How does a small protein hold on to a surface that is mostly greasy but edged with charge? The site here offers phenylalanines, leucines and valines from helices, strands and loops, so a binder must bury nonpolar side chains there. Between the greasy patches lie backbone groups that can hydrogen-bond, and charged residues that reward an opposite charge and punish a like one. The target is hydroxymyristoyl-ACP dehydratase from Geobacteraceae, possibly a single domain of it. The binder is an 88-residue minibinder with three helices. The structures and the binding outcomes are all computed, and no measured affinity supports any of them.

Target sequence: MESIFQPEPLVHSDPSEYLPHRNPFLFIDRVTSRDPGSGATGIKCVTYEPGGFLQVFLLEAMAQLGGIAAATQKGEGGFLASIDHAEFRREVRAGDCLIVSVRIIKSFGRLFLVEGEASVEGEQVATARLTLGVGKA
Starting binder, the first reference: MFFFFNFFALLIAHLYELAKQTKEEDHKKRIKKEAKKAKKLQIEIYEKQGISKKKVKKKQKKVFKRAKKFLKEEKKELKKDKKKKKKN

Here is the predicted structure of the unmutated complex.
Amino acid sequence: MESIFQPEPLVHSDPSEYLPHRNPFLFIDRVTSRDPGSGATGIKCVTYEPGGFLQVFLLEAMAQLGGIAAATQKGEGGFLASIDHAEFRREVRAGDCLIVSVRIIKSFGRLFLVEGEASVEGEQVATARLTLGVGKA
Amino acid sequence: MFFFFNFFALLIAHLYELAKQTKEEDHKKRIKKEAKKAKKLQIEIYEKQGISKKKVKKKQKKVFKRAKKFLKEEKKELKKDKKKKKKN
């Protein structure tokens, strides 16, 4: 899938600039677009390493992107408050280059309701609805 | 910058919670199976880093309890806001 033709300035494409996670706990290789308060998209390319990449890790990838989209200030922590729905349509395979995108559906107080999807070459791999909490860690 | 702590603790716990709320038996079994795979992988990763299984489980419980408490408190505040709007 082609990137947007005129992307908004992305302050950082490196997810570690938005998240304190380190490998193996960082499930997004690159953030390709970020619309604060609204959504984010990133790429995860699955390596040929033993142990693989479990399809449920896409839920964490979506949560990390949701946190990136919801972040307004440094020093705030975010966490997965609930998995409200999840569907997995196919296995994740080594060599897959997944496009993962999320959008913030509602925000109220410190809760963010997020819908996410992951796809490979237009084929849907997973979808989810998550509730994220944002606050002091 | 945003901080997410202990991804495995929250993911595994929420997957089991989702399974509990899932009524269709095949889907429930699928969710539990995936949660068990993630739990096994978490233990393997932390053992390679020299972190004991006991310490991992303790951290998991703590993080999950905080997440559930936060969610409960925020839902409570949401109900109070609805009451205020209805009165106005």
């Amino acid at each position: 899938m082609e990137s947007i033709f005129q992307p908004e300035p992305l302050v950082h494409s490196d997810p570690s600039e938005y998240l304190p996670h380190r490998n193996p706990f960082l499930f997004i290789d690159r953030v390709t677009s970020r619309d604060p308060g609204s959504g984010a998209t990133g790429i995860k390319c699955v390596t040929y390493e033993p142990g693989g990449f479990l399809q449920v890790f896409l839920l964490e990838a979506m949560a990390q992107l949701g946190g990136i989209a919801a972040a307004t200030q440094k020093g705030e922590g975010g966490f997965l408050a609930s998995i409200d729905h999840a569907e997995f349509r196919r296995e994740v395979r080594a060599g897959d280059c997944l496009i993962v995108s999320v959008r913030i559906i509602k925000s109220f107080g410190r809760l963010f309701l997020v819908e996410g999807e992951a796809s490979v070459e237009g084929e849907q791999v997973a979808t989810a609805r998550l509730t994220l909490g944002v606050g002091k860690a | 910058m945003f901080f997410f702590f202990n991804f495995f603790a929250l993911l595994i716990a929420h997957l089991y919670e989702l399974a509990k709320q899932t009524k269709e038996e095949d889907h429930k079994k699928r969710i539990k199976k995936e949660a068990k795979k993630a739990k096994k992988l978490q233990i393997e990763i932390y053992e390679k880093q020299g972190i004991s299984k006991k310490k991992v489980k303790k951290k998991q419980k703590k993080v999950f309890k905080r997440a559930k408490k936060f969610l409960k408190e925020e839902k409570k505040e949401l109900k109070k806001d609805k009451k205020k709007k209805k009165k106005n």

What happens to binding in the L41Y mutant, a substitution on helix 2?
Prediction: It likely goes up, and this mutant becomes the reference. In the old reference, the binder's L41 packs against the target's F57. Y41 keeps that contact, adds F25, and its side chain hydrogen-bonds to the backbone of P24. A plausible reason is that tyrosine suits a spot both greasy and polar: its ring covers the phenylalanines while its hydroxyl finds a partner. The pose also shifts, and the binder's F7 trades F27 and F57 for A63 and F79.

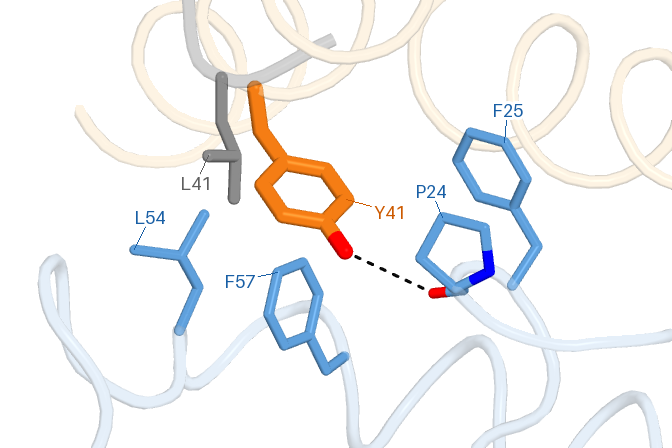
Close-up of L41Y, with the old side chain gray, the new one orange and the target's P24, F25, L54 and F57 blue. These views use one predicted model apiece and draw its polar contacts as dashes; some don't hold up in repeat predictions, and the text doesn't count them.

Is the interaction with the target likely to be reinforced by F2Y, L10E and L78V together?
Prediction: No, likely undermined; the reference stays. Y2, in the binder's opening loop, gains a backbone-to-backbone hydrogen bond with the target's Y18. On helix 1, E10 still touches F79 and its side chain hydrogen-bonds to the backbone of L80. On helix 3, V78 loses L78's packing on F108, perhaps because valine is shorter. The three substitutions come together, so none can be blamed alone.

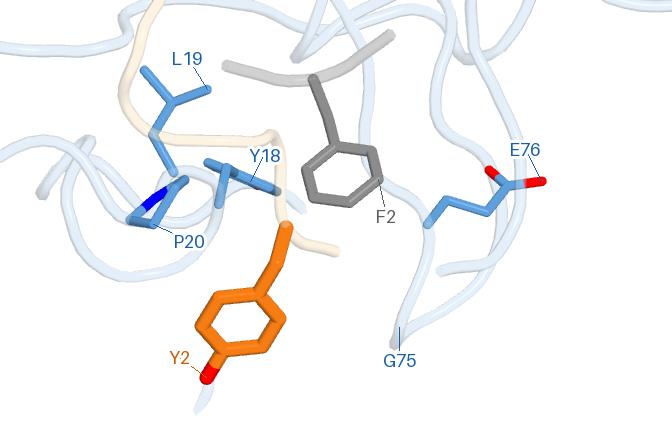
Close-up of F2Y, the old binder laid onto the new pose, with the target's Y18, L19, P20, G75 and E76.

Could F8Y with H27R weaken the interaction with the target?
Prediction: Yes, it likely weakens it, and the reference is kept. F8, on helix 1, packs among the target's F25, F27, F57 and E60; Y8 keeps only F57. On helix 2, H27 gives up a side-chain hydrogen bond to the backbone of A86, while R27 gains a salt bridge with E87. The new charge pair does not offset the losses in this prediction. Which substitution matters more is open here.

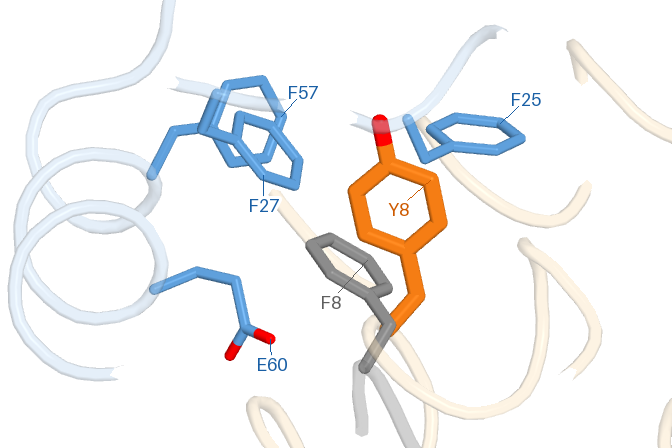
Close-up of F8Y, with the target's F25, F27, F57 and E60.

Would the binder bind better or worse after F8Y alone?
Prediction: Worse, apparently, so the reference is unchanged. This mutant isolates the substitution at position 8. Y8 holds on to the target's F27 and F57 but loses F25 and E60, and the binder's I45 loses P24 as the pose shifts. The likely inference is that an added hydroxyl is unwelcome where phenylalanine sits among aromatic rings.

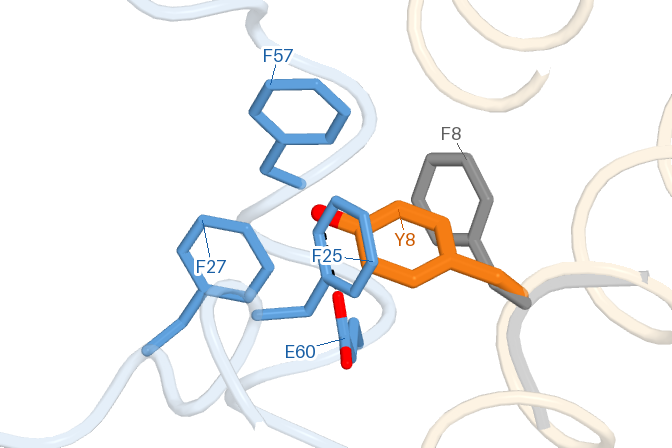
Close-up of F8Y as a single substitution, with the target's F25, F27, F57 and E60.

What happens to binding in the L10V, L15F, E34Q variant?
Prediction: It likely goes down, and by a large margin; the reference stays. On helix 1, V10 loses L10's packing on the target's F79, while F15 gains L59 and F88 beside V56 and I83. On helix 2, Q34 swaps packing on V56 for side-chain hydrogen bonds to the backbone of Q55 and V56. Two of the three positions gain contacts, so the contacts do not explain so large a drop.

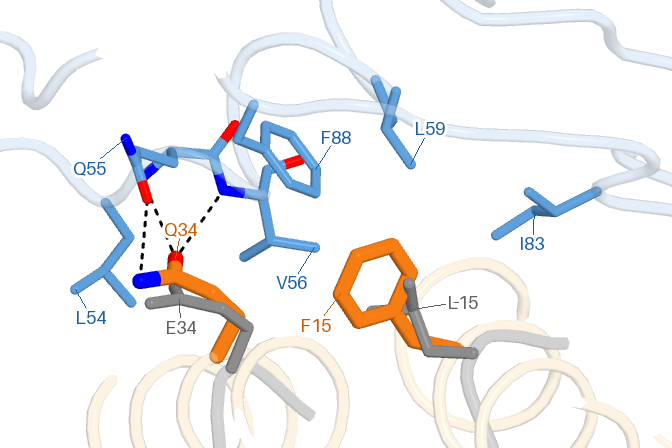
Close-up of L15F and E34Q, with the target's L54, Q55, V56, L59, I83 and F88.

Is the interaction with the target likely to be reinforced by F4Y plus F8E, both on helix 1?
Prediction: No, likely undermined, and the reference holds. Y4 moves from the target's H21 to P20. E8 keeps F25 but loses F27, F57 and E60. A negative charge probably fits poorly among those rings and near the target's own acidic E60, though F4Y may also contribute.

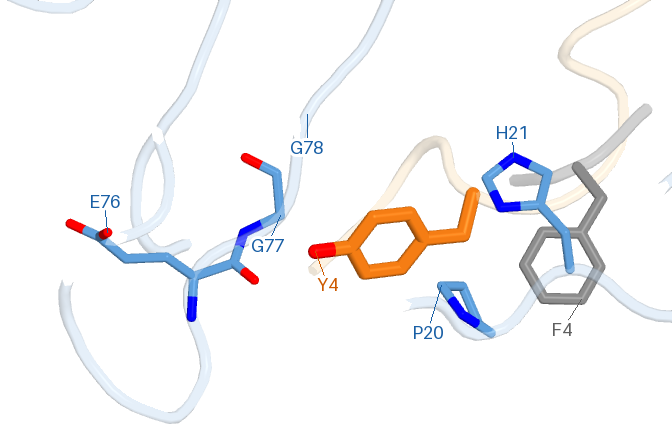
Close-up of F4Y, the old binder laid onto the new pose, with the target's P20, H21, E76, G77 and G78.

Could L15M with F70W weaken the interaction with the target?
Prediction: Yes, it likely weakens it; the reference remains. M15, on helix 1, keeps the target's V56 and I83 and adds L59 and F88. W70, on helix 3, keeps F79, R110 and G133 but loses V134. Nearby, the binder's E34 loses V56 and E74 loses G109. Most direct contacts survive, so they do not show which substitution costs binding.

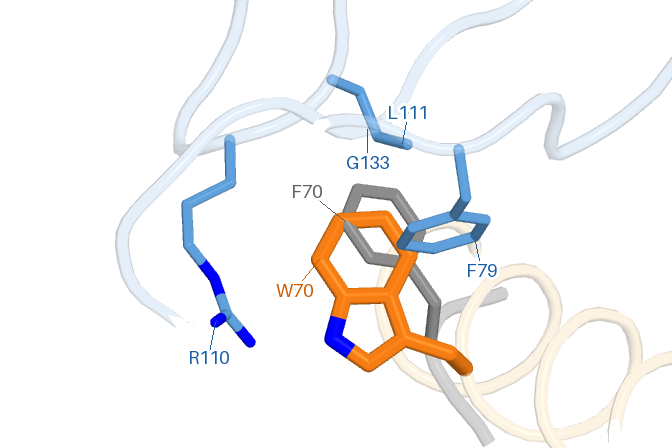
Close-up of F70W, the old binder laid onto the new pose, with the target's F79, R110, L111 and G133.

Would the binder bind better or worse after F7I and L78W?
Prediction: Neither, it should be similar, and the reference is not replaced. F7, on helix 1, touches the target's H21, E60, A63, Q64, G78 and F79; I7 keeps only E60. The binder's F5 picks up G78 and F79, which may make up part of the loss. On helix 3, W78 still packs on F108, now joined by the binder's D81.

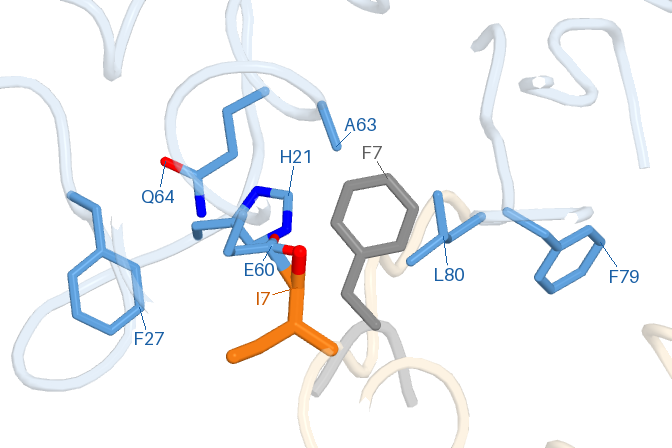
Close-up of F7I, with the target's H21, F27, E60, A63, Q64, F79 and L80.

What happens to binding in the F7L variant?
Prediction: It likely goes down, leaving the reference in place. L7 keeps the target's H21 and F79 but loses E60, A63, Q64 and G78. Leucine is smaller than phenylalanine and has no ring, which probably leaves this broad patch less well covered. The binder's H27 also loses its hydrogen bond to the backbone of A86.

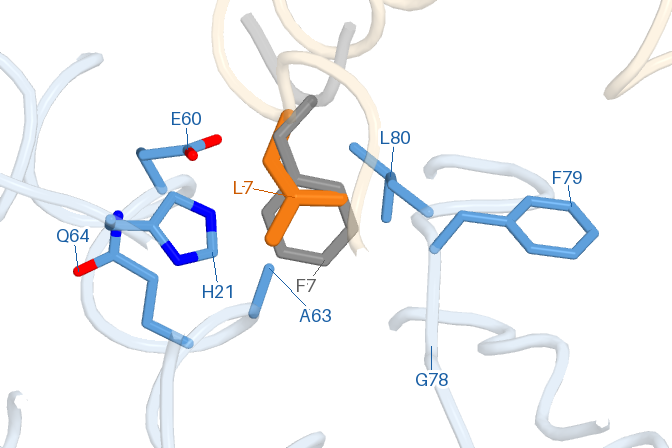
Close-up of F7L, with the target's H21, E60, A63, Q64, G78, F79 and L80.

Is the interaction with the target likely to be reinforced by M1G and L71K?
Prediction: No, likely undermined; the reference carries on. Position 1, in the opening loop, has no steady target contact before or after. On helix 3, L71 packs on the target's F79 and L111, whereas K71 only brushes A81, S82 and L111. Swapping a greasy side chain for a charged one may explain the loss, though the two substitutions are not separated.

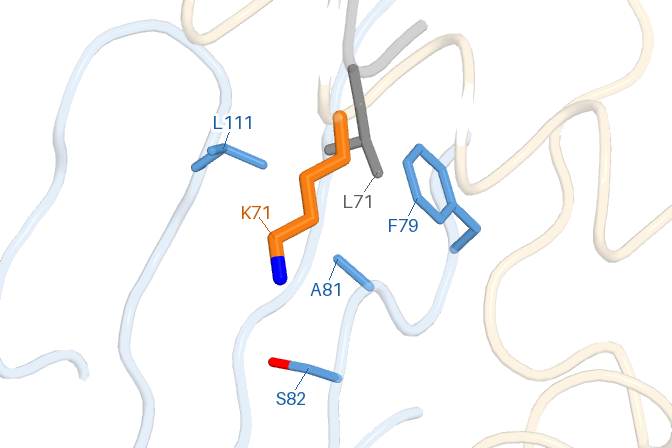
Close-up of L71K, with the target's F79, A81, S82 and L111.

Could L10F weaken the interaction with the target?
Prediction: Yes, it likely weakens it, and the reference stays. L10 packs on the target's F79; F10 finds no steady contact, and the whole pose is different. The bulkier ring may not fit where leucine does, but with the pose changed this is a loose inference.

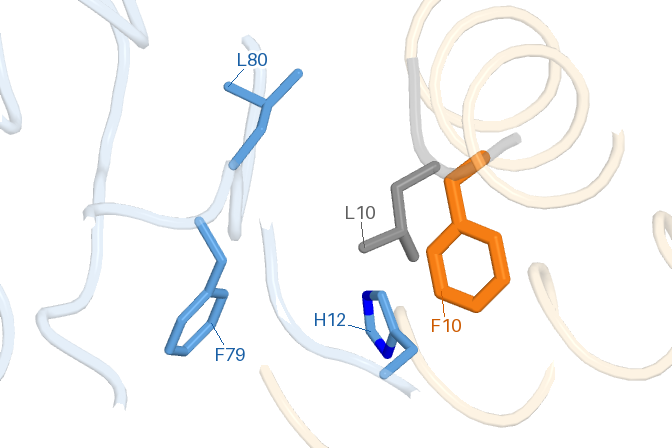
Close-up of L10F, with the target's H12, F79 and L80.

Would the binder bind better or worse after M1S with R30F?
Prediction: Better, and this mutant becomes the reference. Position 1 touches nothing steadily in either version. On helix 2, R30 has no steady contact, while F30 packs on the target's F88. Ring against ring is a likely source of the gain, although M1S is not tested apart from it. The gain comes despite the loss of H27's hydrogen bond to the backbone of A86.

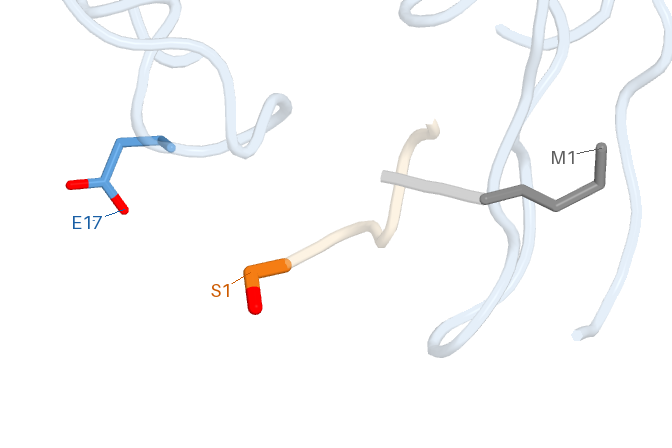
Close-up of M1S, the old binder laid onto the new pose, with the target's E17.

What happens to binding in the K85F variant, near the end of helix 3?
Prediction: It likely goes down, by a large margin, so the reference is kept. K85 has no steady contact, and F85 gains the target's K106, S107, L111 and L113. Yet the pose shifts: the binder's F8 loses F25 and F27, and I45 loses P24. New packing at one end seems not to repay aromatic contacts lost elsewhere.

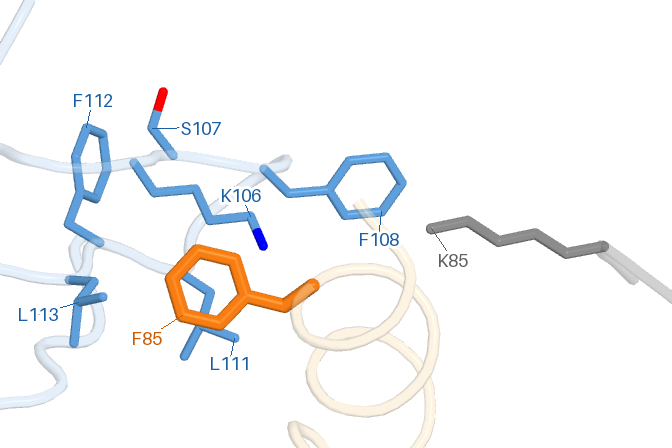
Close-up of K85F, the old binder laid onto the new pose, with the target's K106, S107, F108, L111, F112 and L113.

Is the interaction with the target likely to be reinforced by F4Y, L11F and K37F?
Prediction: No, likely undermined, and strongly; the reference stands. Y4 now packs on the target's P20, H21, R22 and F25, and F11 adds V56, F57 and E60 to L59 and L80. F37, on helix 2, still packs on L54. Meanwhile the binder's F7 loses E60, A63 and G78. Larger side chains may push helix 1 off its best seat, but no single one can be named.

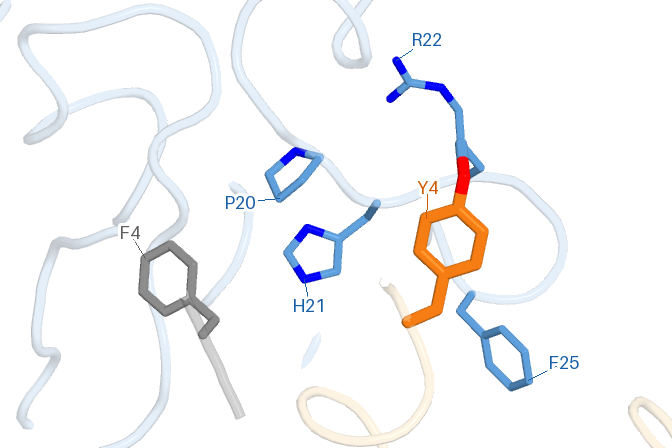
Close-up of F4Y, the old binder laid onto the new pose, with the target's P20, H21, R22 and F25.

Could F3T, F30Y and L71H weaken the interaction with the target?
Prediction: Yes, it likely weakens it a great deal, and the reference is unchanged. T3, on helix 1, loses the target's G77. Y30 still packs on F88. H71 trades F79 for S82, and the binder's L10 and A67 lose F79 too. Less greasy cover over F79 may be part of the reason, though the three substitutions are not separated.

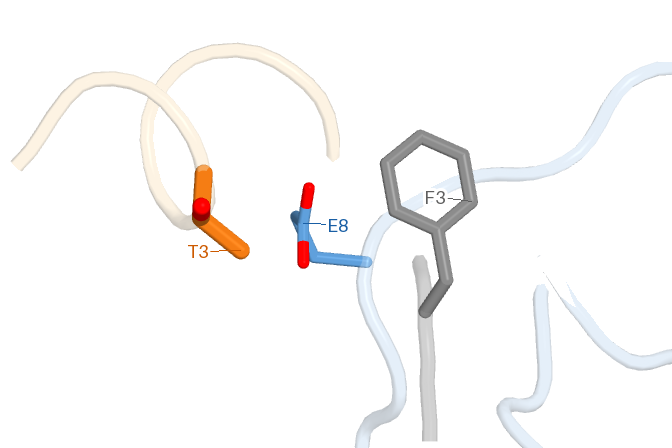
Close-up of F3T, the old binder laid onto the new pose, with the target's E8.

Would the binder bind better or worse after F2N, L71K and K86L?
Prediction: Better, and the reference passes to this mutant. Positions 2 and 86 have no steady contact before or after. K71 gives up L71's packing on the target's F79 and only grazes A81. As the pose shifts, the binder's F4 gains F25, and F70 gains A81 and A137 while losing R110 and G133. The gain seems to come through the shifted pose rather than the new side chains, and none of the three earns sole credit.

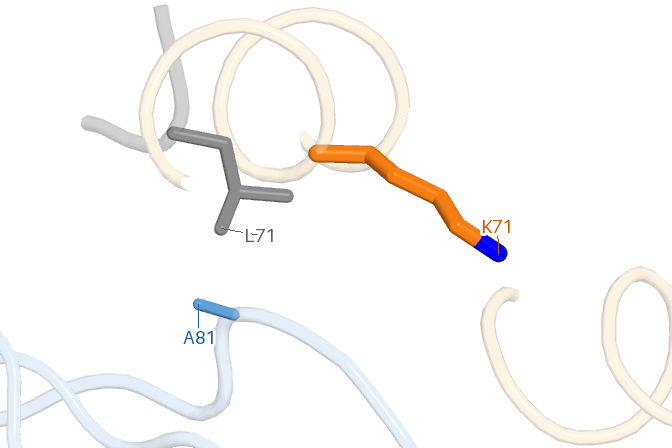
Close-up of L71K, the old binder laid onto the new pose, with the target's A81.

What happens to binding in the L18Y, L78H variant?
Prediction: It likely goes down, and the reference stays. Y18, on helix 1, packs on the target's I83, D84, H85 and A86, and its side chain hydrogen-bonds to the backbone of A86. H78, on helix 3, loses F108, perhaps because it is more polar than leucine. The binder's F4, F7 and F8 also lose F25, A63 and E60 respectively. The two effects cannot be split.

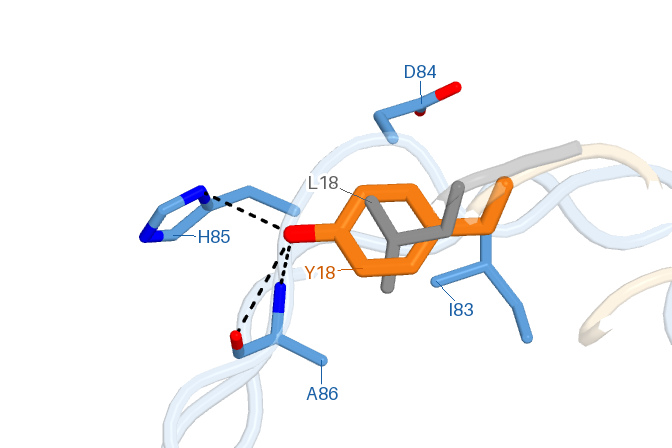
Close-up of L18Y, with the target's I83, D84, H85 and A86.

The overall best is therefore the F2N, L71K, K86L mutant, which also carries L41Y, M1S and R30F. It is predicted to bind far better than the starting binder.

Final binder: SNFFFNFFALLIAHLYELAKQTKEEDHKKFIKKEAKKAKKYQIEIYEKQGISKKKVKKKQKKVFKRAKKFKKEEKKELKKDKKKKLKN

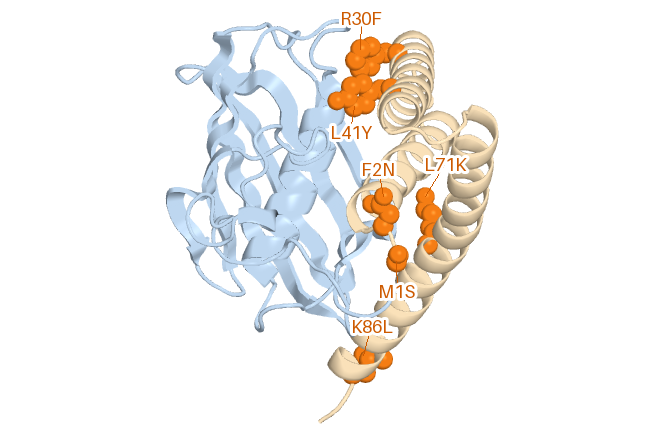
The whole final complex, target pale blue and binder pale orange, with the side chains that differ from the start as orange spheres.

What does this target want from a binder? The predictions favor a greasy face on helix 1. F8 should stay phenylalanine: tyrosine alone is predicted to weaken binding, and glutamate fares no better in company. F7 is better than leucine, while isoleucine holds level only alongside L78W. L10 suits its place beside F79 and L80; phenylalanine there is predicted to cost binding. H14 contributes side-chain hydrogen bonds to the backbone of L80 and A81.

On helix 2, position 41 favors tyrosine over the target's F25 and F57, and position 30 probably favors phenylalanine against F88. On helix 3, L78 covers F108, and the mutants that lose this contact are predicted to be weaker, though always with other substitutions present. Acids also suit this helix: E73 pairs with the target's R110 and D81 with K106, but E74 sits close to the like-charged D84. Position 71 remains unsettled, since lysine appears in both a weaker and a stronger mutant.

What to avoid is polarity or charge at position 8, and added bulk that disturbs the pose, as K85F appears to do. A new contact is worth having only if the aromatic packing on helix 1 survives it.